Scientist: The target is the Bsu YqfO NIF3/CutA domain: MVQISFYVPEIDLEIVKNAMFDAGAGRYNNYEQCAWQTIGMGQFKPIGDAHPTIGLLDKLEVIKEYKVEMICTDDHLPRALEAMKFAHPYEEIAYTVIKMENQ

The starting antibody Fv, numbered sequentially along each chain, is: VH: EVQLVESGGGVVQPGRSLRLSCAASGFTFSDYYMHWVRQAPGKGPEWVAVISKGFGFTHSADSVKGRFTISRDNSFNTLYLQMNSLGPEDTAVYYCARETPLRASPRSKGILEFWGQGTLVTVSS VL: QSVLTQPPSVSGAPGQRVTISCTGSSSNFSEEDAVHWYQQLPGRAPKLLIFDNNYRPSGVPDRFSGSKSGTSASLAITGLQTEDEAYYYCQSRETSSLSLVFGGGTKVTVL

Co-folded model of the target and the binder:
């Protein structure tokens, strides 16, 4: 089991979650579409040879976005990540995958 | 040079199945999202389905969901479309298309840079 | 009726400018969505002409240009030539379904 966390704009939130659910993420026993989300402010400063989709080189950008967390079995993880990347508006996606302790 | 060559079209009766193939060459096939797009006579293109680079992620238009299955074999550089329960509405030229990763906008997904020549599917009794 | 609306035809004399509109609803064509354009010559597959509203792929003449304002996009052809007689389609990805959507097409006739 892993926890997947990623960041996404509000307009894309539901469609990215649903693509990942359809790929097998967010399933636990007799429950599906399991996720947690919170709205917040992300920030970044593009530097060096960056080609920012949003913002200007060497300027701090602050944007409103959602953090989404969901669990996934190891066997669904590759397909779930491909679903996220397909549905997500950005090529460079901020995400993490964290191994969960055994229960 | 990039080449996409569709095959497997023909005349079939309603209710029958057909499998289309698209042979890819001139690029690293496994690096690209691939699509099927169809065009009925006298009409604009209609998107059919997409498949991810690997791991079997697919997405299809509502009009074909449950009847058509997109797949790929990266070792043979080939894209497939299995079409079941065909009806007259499925009569069209079927194109395979390669999606480019080129972007100038965050919401620029689905850019179909290269298309094959198409293969004609005719569903008639 | 196509999800993206284009005029069925436009015409112009050689050397003139023609424009083709592409309009969608806010539910399937927002001001943040990019528009791509394809040229289809008779008997041929569509060919990418403009991507991301106004960028030209390598090999496309600079007499082709695109723009987008809000939910309306436009393709312009300046210096119209006889070989520009073709069908032109706009295309976007619908946010609510992740489906690609095409306009119904515009025939450009060179008089």
């Amino acid at each position: 089991m892993v926890q997947i966390s990623f960041y996404v704009p509000e307009i894309d939130l539901e469609i990215v979650k649903n693509a990942m659910f359809d790929a097998g993420a967010g399933r636990y026993n007799n429950y599906e579409q399991c996720a947690w989300q919170t709205i917040g402010m992300g920030q970044f400063k593009p530097i060096g040879d960056a080609h920012p989709t949003i913002g200007l080189l060497d300027k701090l950008e602050v944007i409103k976005e959602y953090k989404v967390e969901m669990i996934c079995t190891d066997d669904h993880l590759p397909r779930a990540l491909e679903a996220m990347k397909f549905a997500h508006p950005y090529e460079e996606i901020a995400y993490t995958v964290i191994k969960m302790e055994n229960q | 040079e990039v080449q996409l060559v569709e095959s497997g079209g023909g005349v079939v009766q309603p209710g029958r199945s057909l499998r289309l193939s698209c042979a890819a060459s001139g690029f690293t096939f496994s690096d690209y999202y691939m699509h099927w797009v169809r065009q009925a006579p006298g009409k604009g293109p209609e998107w059919v389905a997409v498949i991810s680079k690997g791991f079997g992620f697919t997405h299809s238009a509502d009009s074909v969901k449950g009847r058509f299955t997109i797949s790929r074999d990266n070792s043979f550089n080939t894209l497939y479309l299995q079409m079941n329960s065909l009806g007259p509405e499925d009569t069209a030229v079927y194109y395979c298309a390669r999606e480019t990763p080129l972007r100038a906008s965050p919401r620029s997904k689905g850019i179909l840079e290269f298309w094959g020549q198409g293969t004609l599917v005719t569903v008639s009794s | 009726q196509s999800v993206l609306t284009q005029p069925p035809s436009v015409s112009g004399a050689p050397g003139q400018r023609v424009t083709i509109s592409c309009t969608g609803s806010s539910s399937n064509f927002s001001e943040e969505d990019a528009v791509h354009w394809y040229q289809q010559l008779p008997g041929r597959a569509p060919k990418l002409l403009i991507f991301d509203n106004n960028y030209r792929p390598s090999g496309v003449p600079d007499r082709f240009s695109g723009s987008k304002s809000g939910t309306s996009a436009s393709l312009a052809i300046t210096g119209l030539q006889t070989e520009d007689e073709a069908y032109y389609y706009c295309q976007s990805r619908e946010t609510s379904s992740l489906s690609l959507v095409f306009g119904g097409g515009t025939k450009v006739t060179v008089l």

Colleague: All structures and binding outcomes here are computed predictions, and none comes from an assay.

Scientist: What does heavy P106W do? This CDR-H3 proline rests against target T53 and Y90.

Colleague: By the model, the variant is about as likely to bind, so the starting design remains the incumbent. Tryptophan keeps only the contact with target Y90, and its extra bulk apparently adds little.

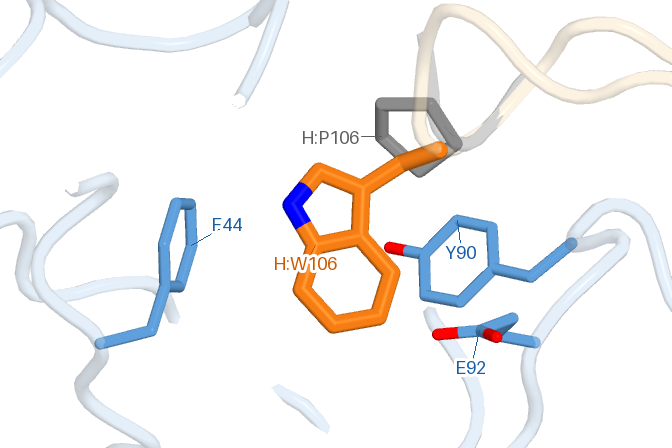
Heavy P106W is shown near target F44, Y90 and E92, with the old side chain gray, the new one orange and target residues blue. Dashes in these pictures mark polar contacts in a single prediction; only those that persist from model to model count as bonds in the text.

Scientist: How about heavy S105D and R107K with light L98I? The serine grazes target T53, the arginine forms a salt bridge with D12, and the leucine lies against I15, F86 and A87.

Colleague: The model makes binding less likely. It cannot place this variant reliably, so there are no new contacts to show which substitution is responsible.

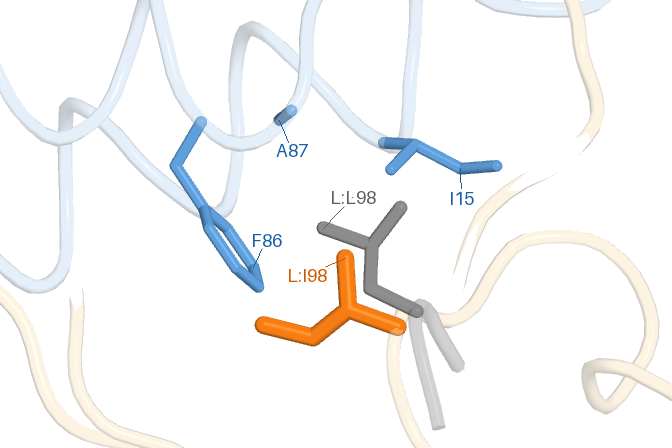
Light L98I is shown with target I15, F86 and A87.

Scientist: And heavy F55Y with light E32Q and L98F? Heavy F55 meets target P78 and E82, light E32 brushes target I11, and light L98 covers target I15, F86 and A87.

Colleague: Binding is predicted to be about equally likely, and the incumbent stays. Tyrosine adds target R79 and hydrogen-bonds to E82 through its backbone, glutamine has no lasting contact, and phenylalanine keeps the leucine's partners. Both rings seem tolerated.

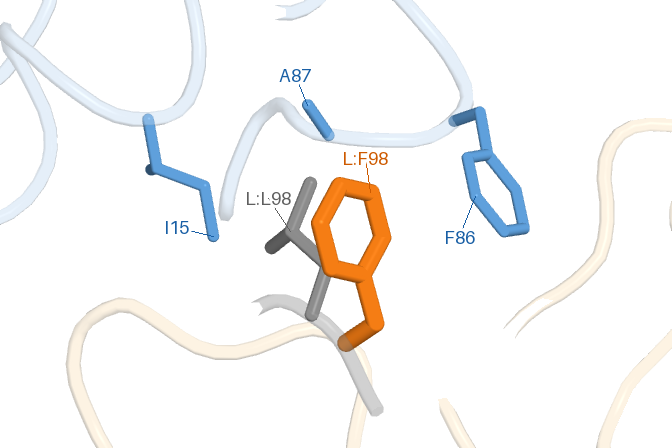
Light L98F appears beside target I15, F86 and A87.

Scientist: What if light L98F comes with heavy F57V? That CDR-H2 phenylalanine sits on target E82, A83 and F86, sharing the last with the light-chain leucine.

Colleague: This pair is less likely to bind, by the model, and has no dependable pose. Since light L98F was tolerated in other company, valine may be too short here, though it is not isolated.

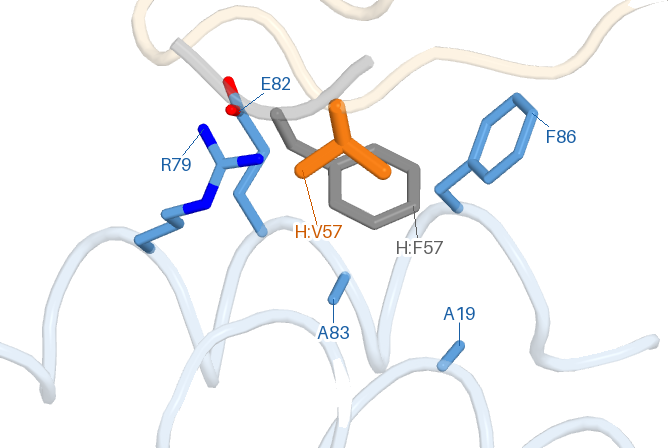
Heavy F57V is shown among target A19, R79, E82, A83 and F86.

Scientist: What about heavy G54R alone? The glycine, also in CDR-H2, only skims target E82.

Colleague: The model finds it far more likely to bind, and it becomes the incumbent. The arginine's backbone hydrogen-bonds to target E82, while heavy F55 gains target R79 and heavy H59 leaves target F86. Replacing flexible glycine may steady the loop, and positive charge may suit the nearby glutamate, although no salt bridge appears.

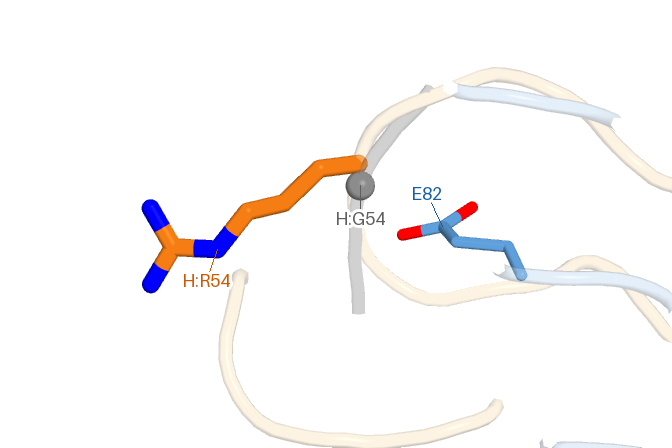
Heavy G54R is shown beside target E82.

Scientist: From there, what do heavy R103W and light S97D do? The arginine leans on target E91, and the serine grazes target I15.

Colleague: They leave the design less likely to bind, by the model. Tryptophan contacts target E92 instead, and aspartate still hardly reaches I15. Losing a positive charge near two glutamates could be the cost, as could placing an acid beside a hydrophobic residue.

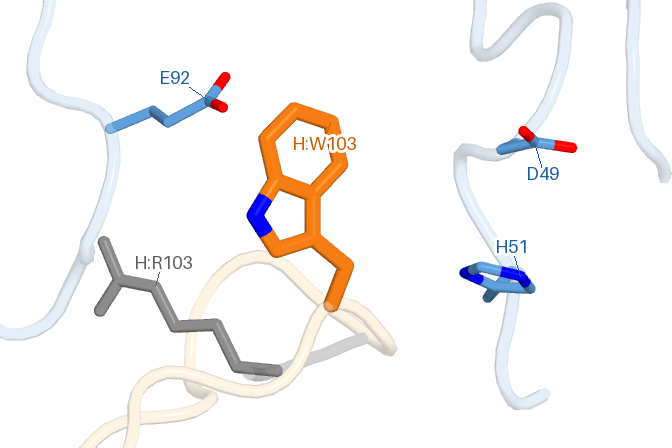
Heavy R103W appears with target D49, H51 and E92.

Scientist: Consider heavy Y33E, S52V and R54G. The CDR-H1 tyrosine touches target F86, while the serine and the arginine's backbone both hydrogen-bond to target E82.

Colleague: Predicted binding is far less likely. Glutamate still touches target F86 and valine meets E82 and F86, but both hydrogen bonds vanish, as does heavy F55's contact with target R79. Undoing the earlier gain probably contributes, and valine has no hydroxyl to offer.

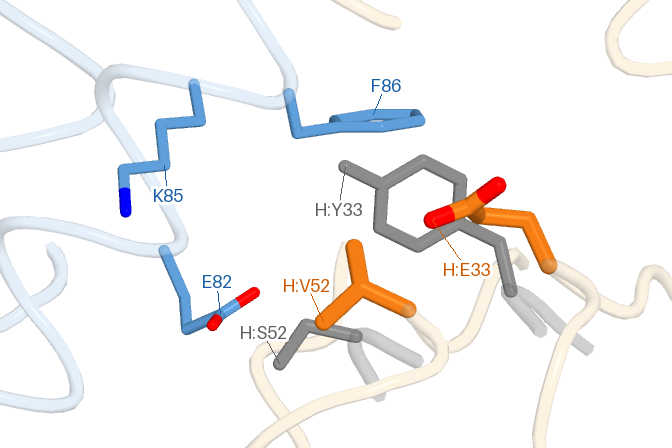
Heavy S52V and Y33E are shown with target E82, K85 and F86.

Scientist: And heavy F55M? The ring now spans target P78, R79 and E82, and its backbone bonds to E82.

Colleague: The model rates this variant less likely to bind. Methionine keeps target P78 and E82 but trades packing against R79 for a backbone hydrogen bond. A flat ring probably covers this stretch of helix better than a flexible chain, consistent with tyrosine being tolerated.

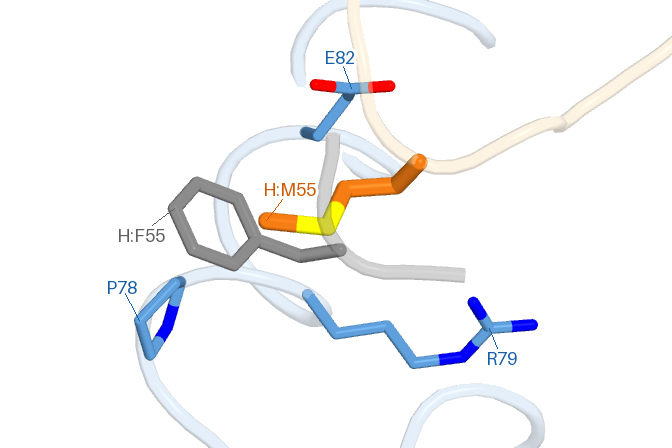
Heavy F55M appears against target P78, R79 and E82.

Scientist: What happens with heavy K109L? This CDR-H3 lysine hydrogen-bonds to the backbone of target K85, F86 and H88.

Colleague: Binding becomes far less likely in the model. Leucine rests on target P89 and E91, and heavy R103 gains a salt bridge to that glutamate, but the lysine's bonds are gone. Its amine probably caps exposed carbonyls at the helix end, which a hydrocarbon cannot do.

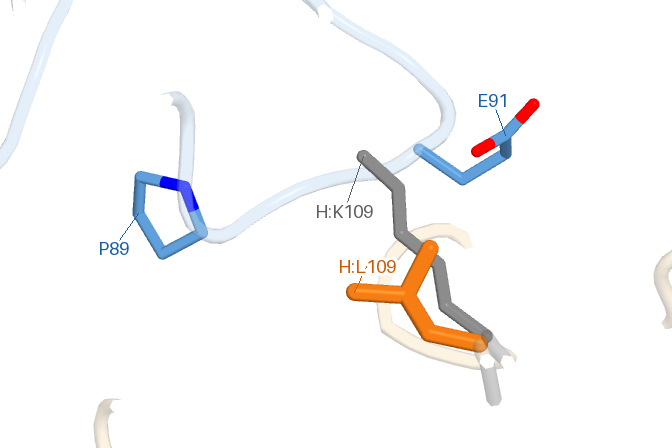
Heavy K109L is shown with target P89 and E91.

Scientist: How do heavy F57W and light L98I fare? The phenylalanine contacts target A19, A83 and F86, and the leucine target I15, F86 and A87.

Colleague: Together they are predicted to make binding less likely. Tryptophan spreads over target A23, R79, E82, A83 and F86 and bonds to R79's backbone, while isoleucine keeps the leucine's partners. These contacts do not explain the decline.

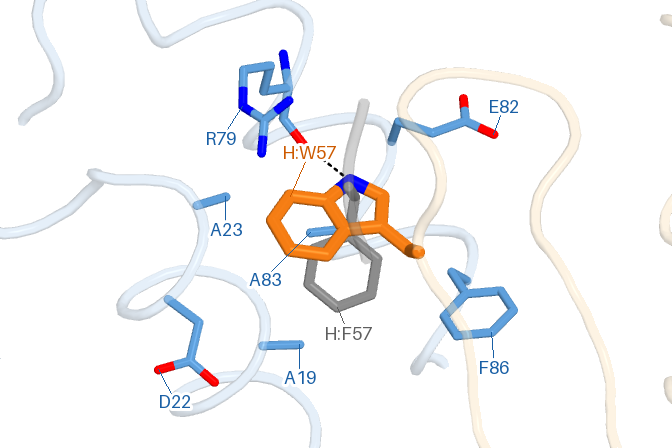
Heavy F57W is shown among target A19, D22, A23, R79, E82, A83 and F86.

Scientist: What about heavy F55L with G56F? The phenylalanine lies along target P78, R79 and E82, and the glycine brushes the latter two.

Colleague: By the model, that variant is far less likely to bind, and its placement is uncertain. Losing the ring at heavy 55 may hurt, and the loop may need glycine's small size or flexibility at heavy 56.

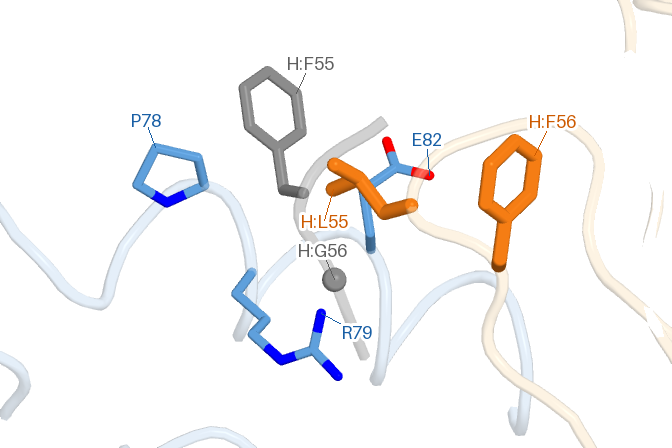
Heavy F55L and G56F appear with target P78, R79 and E82.

Scientist: And heavy F57L with light E94L? The phenylalanine touches target A19, A83 and F86, while the CDR-L3 glutamate has no stable target contact.

Colleague: This variant is more likely to bind, by the model, and both substitutions enter the incumbent. Heavy L57 fits against target E82, A83 and F86. Light L94 makes no lasting contact, but light S96 gains a bond to target I11's backbone. A better fit on the helix or an indirect effect on CDR-L3 could be responsible.

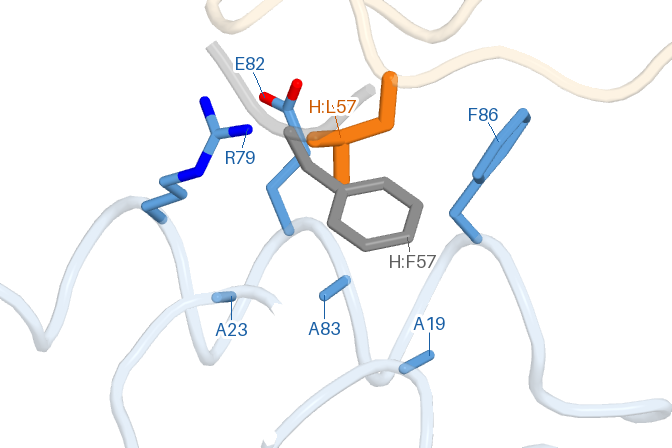
Heavy F57L is shown among target A19, A23, R79, E82, A83 and F86.

Scientist: What does heavy S52Y do? The serine hydrogen-bonds to target E82 and nestles against it and F86.

Colleague: The prediction is that binding is less likely. Tyrosine touches target E82, A83 and F86 without the hydrogen bond, and heavy L57 loses target E82 and F86. The site seems to need a small polar residue, with a ring crowding its neighbor.

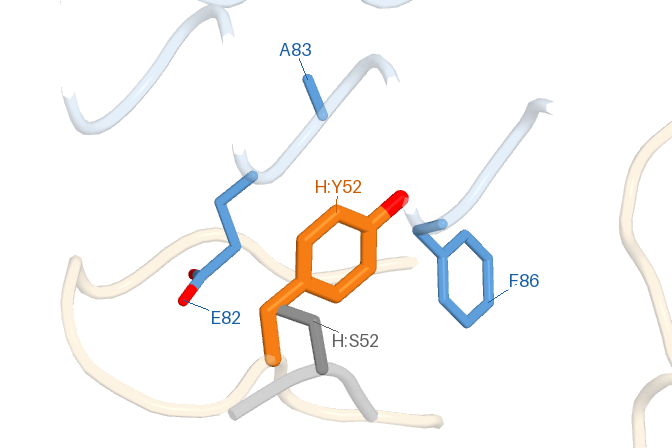
Heavy S52Y appears beside target E82, A83 and F86.

Scientist: Take heavy R54S, L57F and P101I. The arginine's backbone bonds to target E82, the leucine meets E82, A83 and F86, and the proline touches E91.

Colleague: The model judges this far less likely to bind. Serine also bonds to target E82 and phenylalanine keeps the leucine's partners, but isoleucine loses E91. Heavy S52 loses its packing, and heavy F55 slips off target R79, as it did with glycine at heavy 54. Arginine may therefore help position the loop, though the three effects cannot be separated.

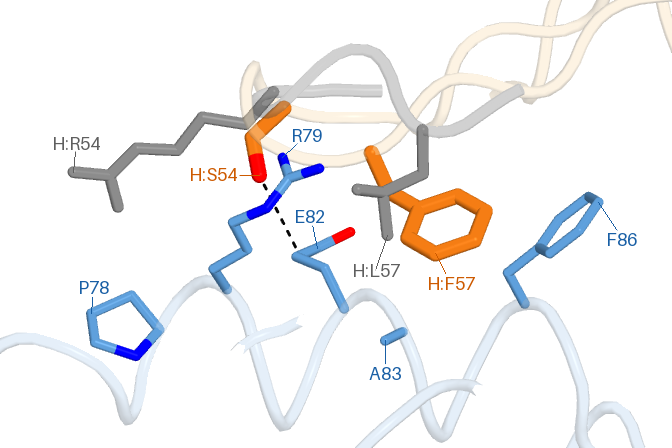
Heavy L57F and R54S are shown with target P78, R79, E82, A83 and F86.

Scientist: How about heavy F55M with R107D? The phenylalanine covers target P78, R79 and E82, and the arginine now rests on target Y90.

Colleague: Binding is far less likely, by the model, and no trustworthy pose emerges. Methionine was already unfavorable alone, and aspartate might be repelled by target D12, the arginine's partner in the starting design.

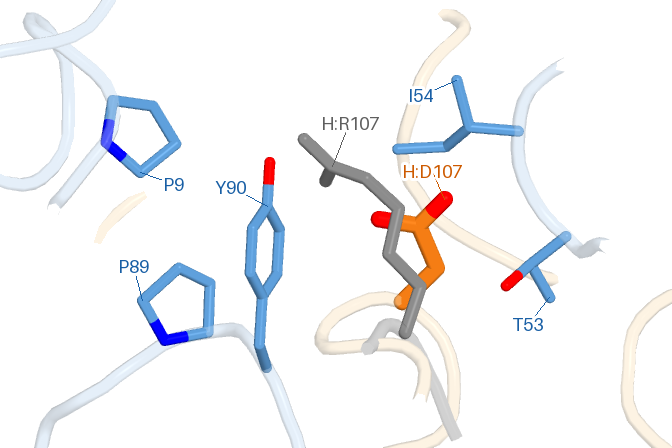
Heavy R107D appears with target P9, T53, I54, P89 and Y90.

Scientist: And heavy V50L with L57V? Both original residues touch target F86, and the leucine also meets E82 and A83.

Colleague: The pair comes out less likely to bind in the model. Heavy L50 retains target F86, but heavy V57 and S52 lose it, and light R93 loses its bond to target A87. Valine again looks too short, though again it comes with another substitution.

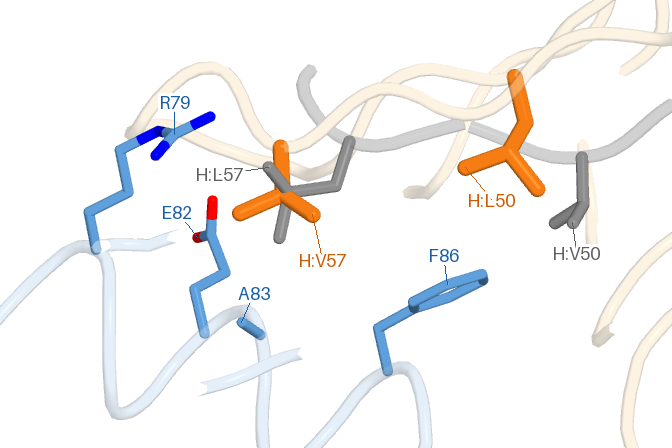
Heavy L57V and V50L are shown with target R79, E82, A83 and F86.

Scientist: What of heavy P106I with light D52S and T95S? The proline touches target Y90, the CDR-L2 aspartate has no steady partner, and the threonine meets target I11.

Colleague: The model finds this more likely to bind, making it the incumbent. Isoleucine only grazes target P89 and Y90, light S52 has no steady contact, and light S95 keeps target I11. Heavy A104 gains a backbone-to-backbone bond with target E92, and heavy S105 meets target Y90, although some contacts elsewhere lapse, including light L98's with target F86. CDR-H3 may settle differently, but no single substitution can be credited.

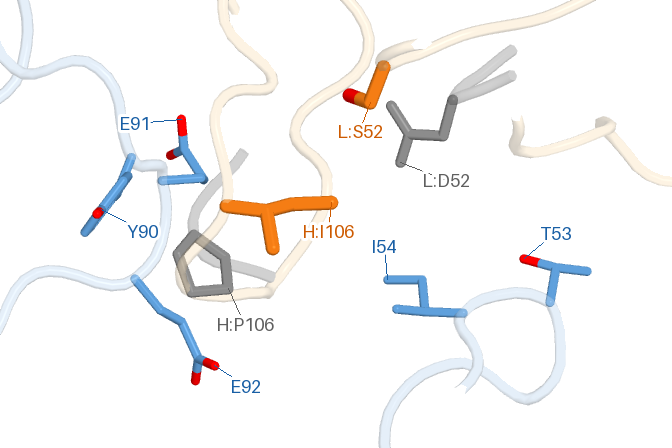
Heavy P106I and light D52S appear with target T53, I54, Y90, E91 and E92.

Scientist: Which design is best overall?

Colleague: This incumbent, predicted to be far more likely to bind than the start. It carries heavy G54R, F57L and P106I with light D52S, E94L and T95S: VH: EVQLVESGGGVVQPGRSLRLSCAASGFTFSDYYMHWVRQAPGKGPEWVAVISKRFGLTHSADSVKGRFTISRDNSFNTLYLQMNSLGPEDTAVYYCARETPLRASIRSKGILEFWGQGTLVTVSS VL: QSVLTQPPSVSGAPGQRVTISCTGSSSNFSEEDAVHWYQQLPGRAPKLLIFSNNYRPSGVPDRFSGSKSGTSASLAITGLQTEDEAYYYCQSRLSSSLSLVFGGGTKVTVL

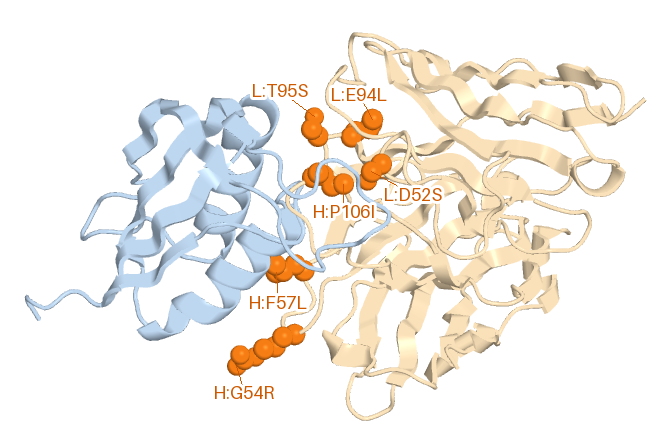
The final complex shows the target in pale blue and the binder in pale orange, with side chains that differ from the start as orange spheres.

Scientist: So what does this target want from a binder?

Colleague: The predictions favor hydrogen bonds to target E82 and hydrophobic cover around target F86, supplied partly by heavy Y33 and V50. In heavy CDR-H2, they favor a small polar serine at 52, arginine at 54 and an aromatic ring at 55. Less certainly, they favor glycine at 56 and leucine or phenylalanine at 57. At the helix end, heavy K109 and light R93 donate hydrogen bonds to the target backbone. Heavy R107 pairs with target D12, and a hydrophobic light 98 covers target I15 and A87.

The predictions disfavor a hydrophobic replacement for heavy K109, bulk at heavy 52 and losing the ring at heavy 55. Combined substitutions also cast doubt on valine or tryptophan at heavy 57 and an acid at heavy 107. Extra contacts alone do not make predicted binding more likely, especially when they cost the hydrogen bonds along this helix.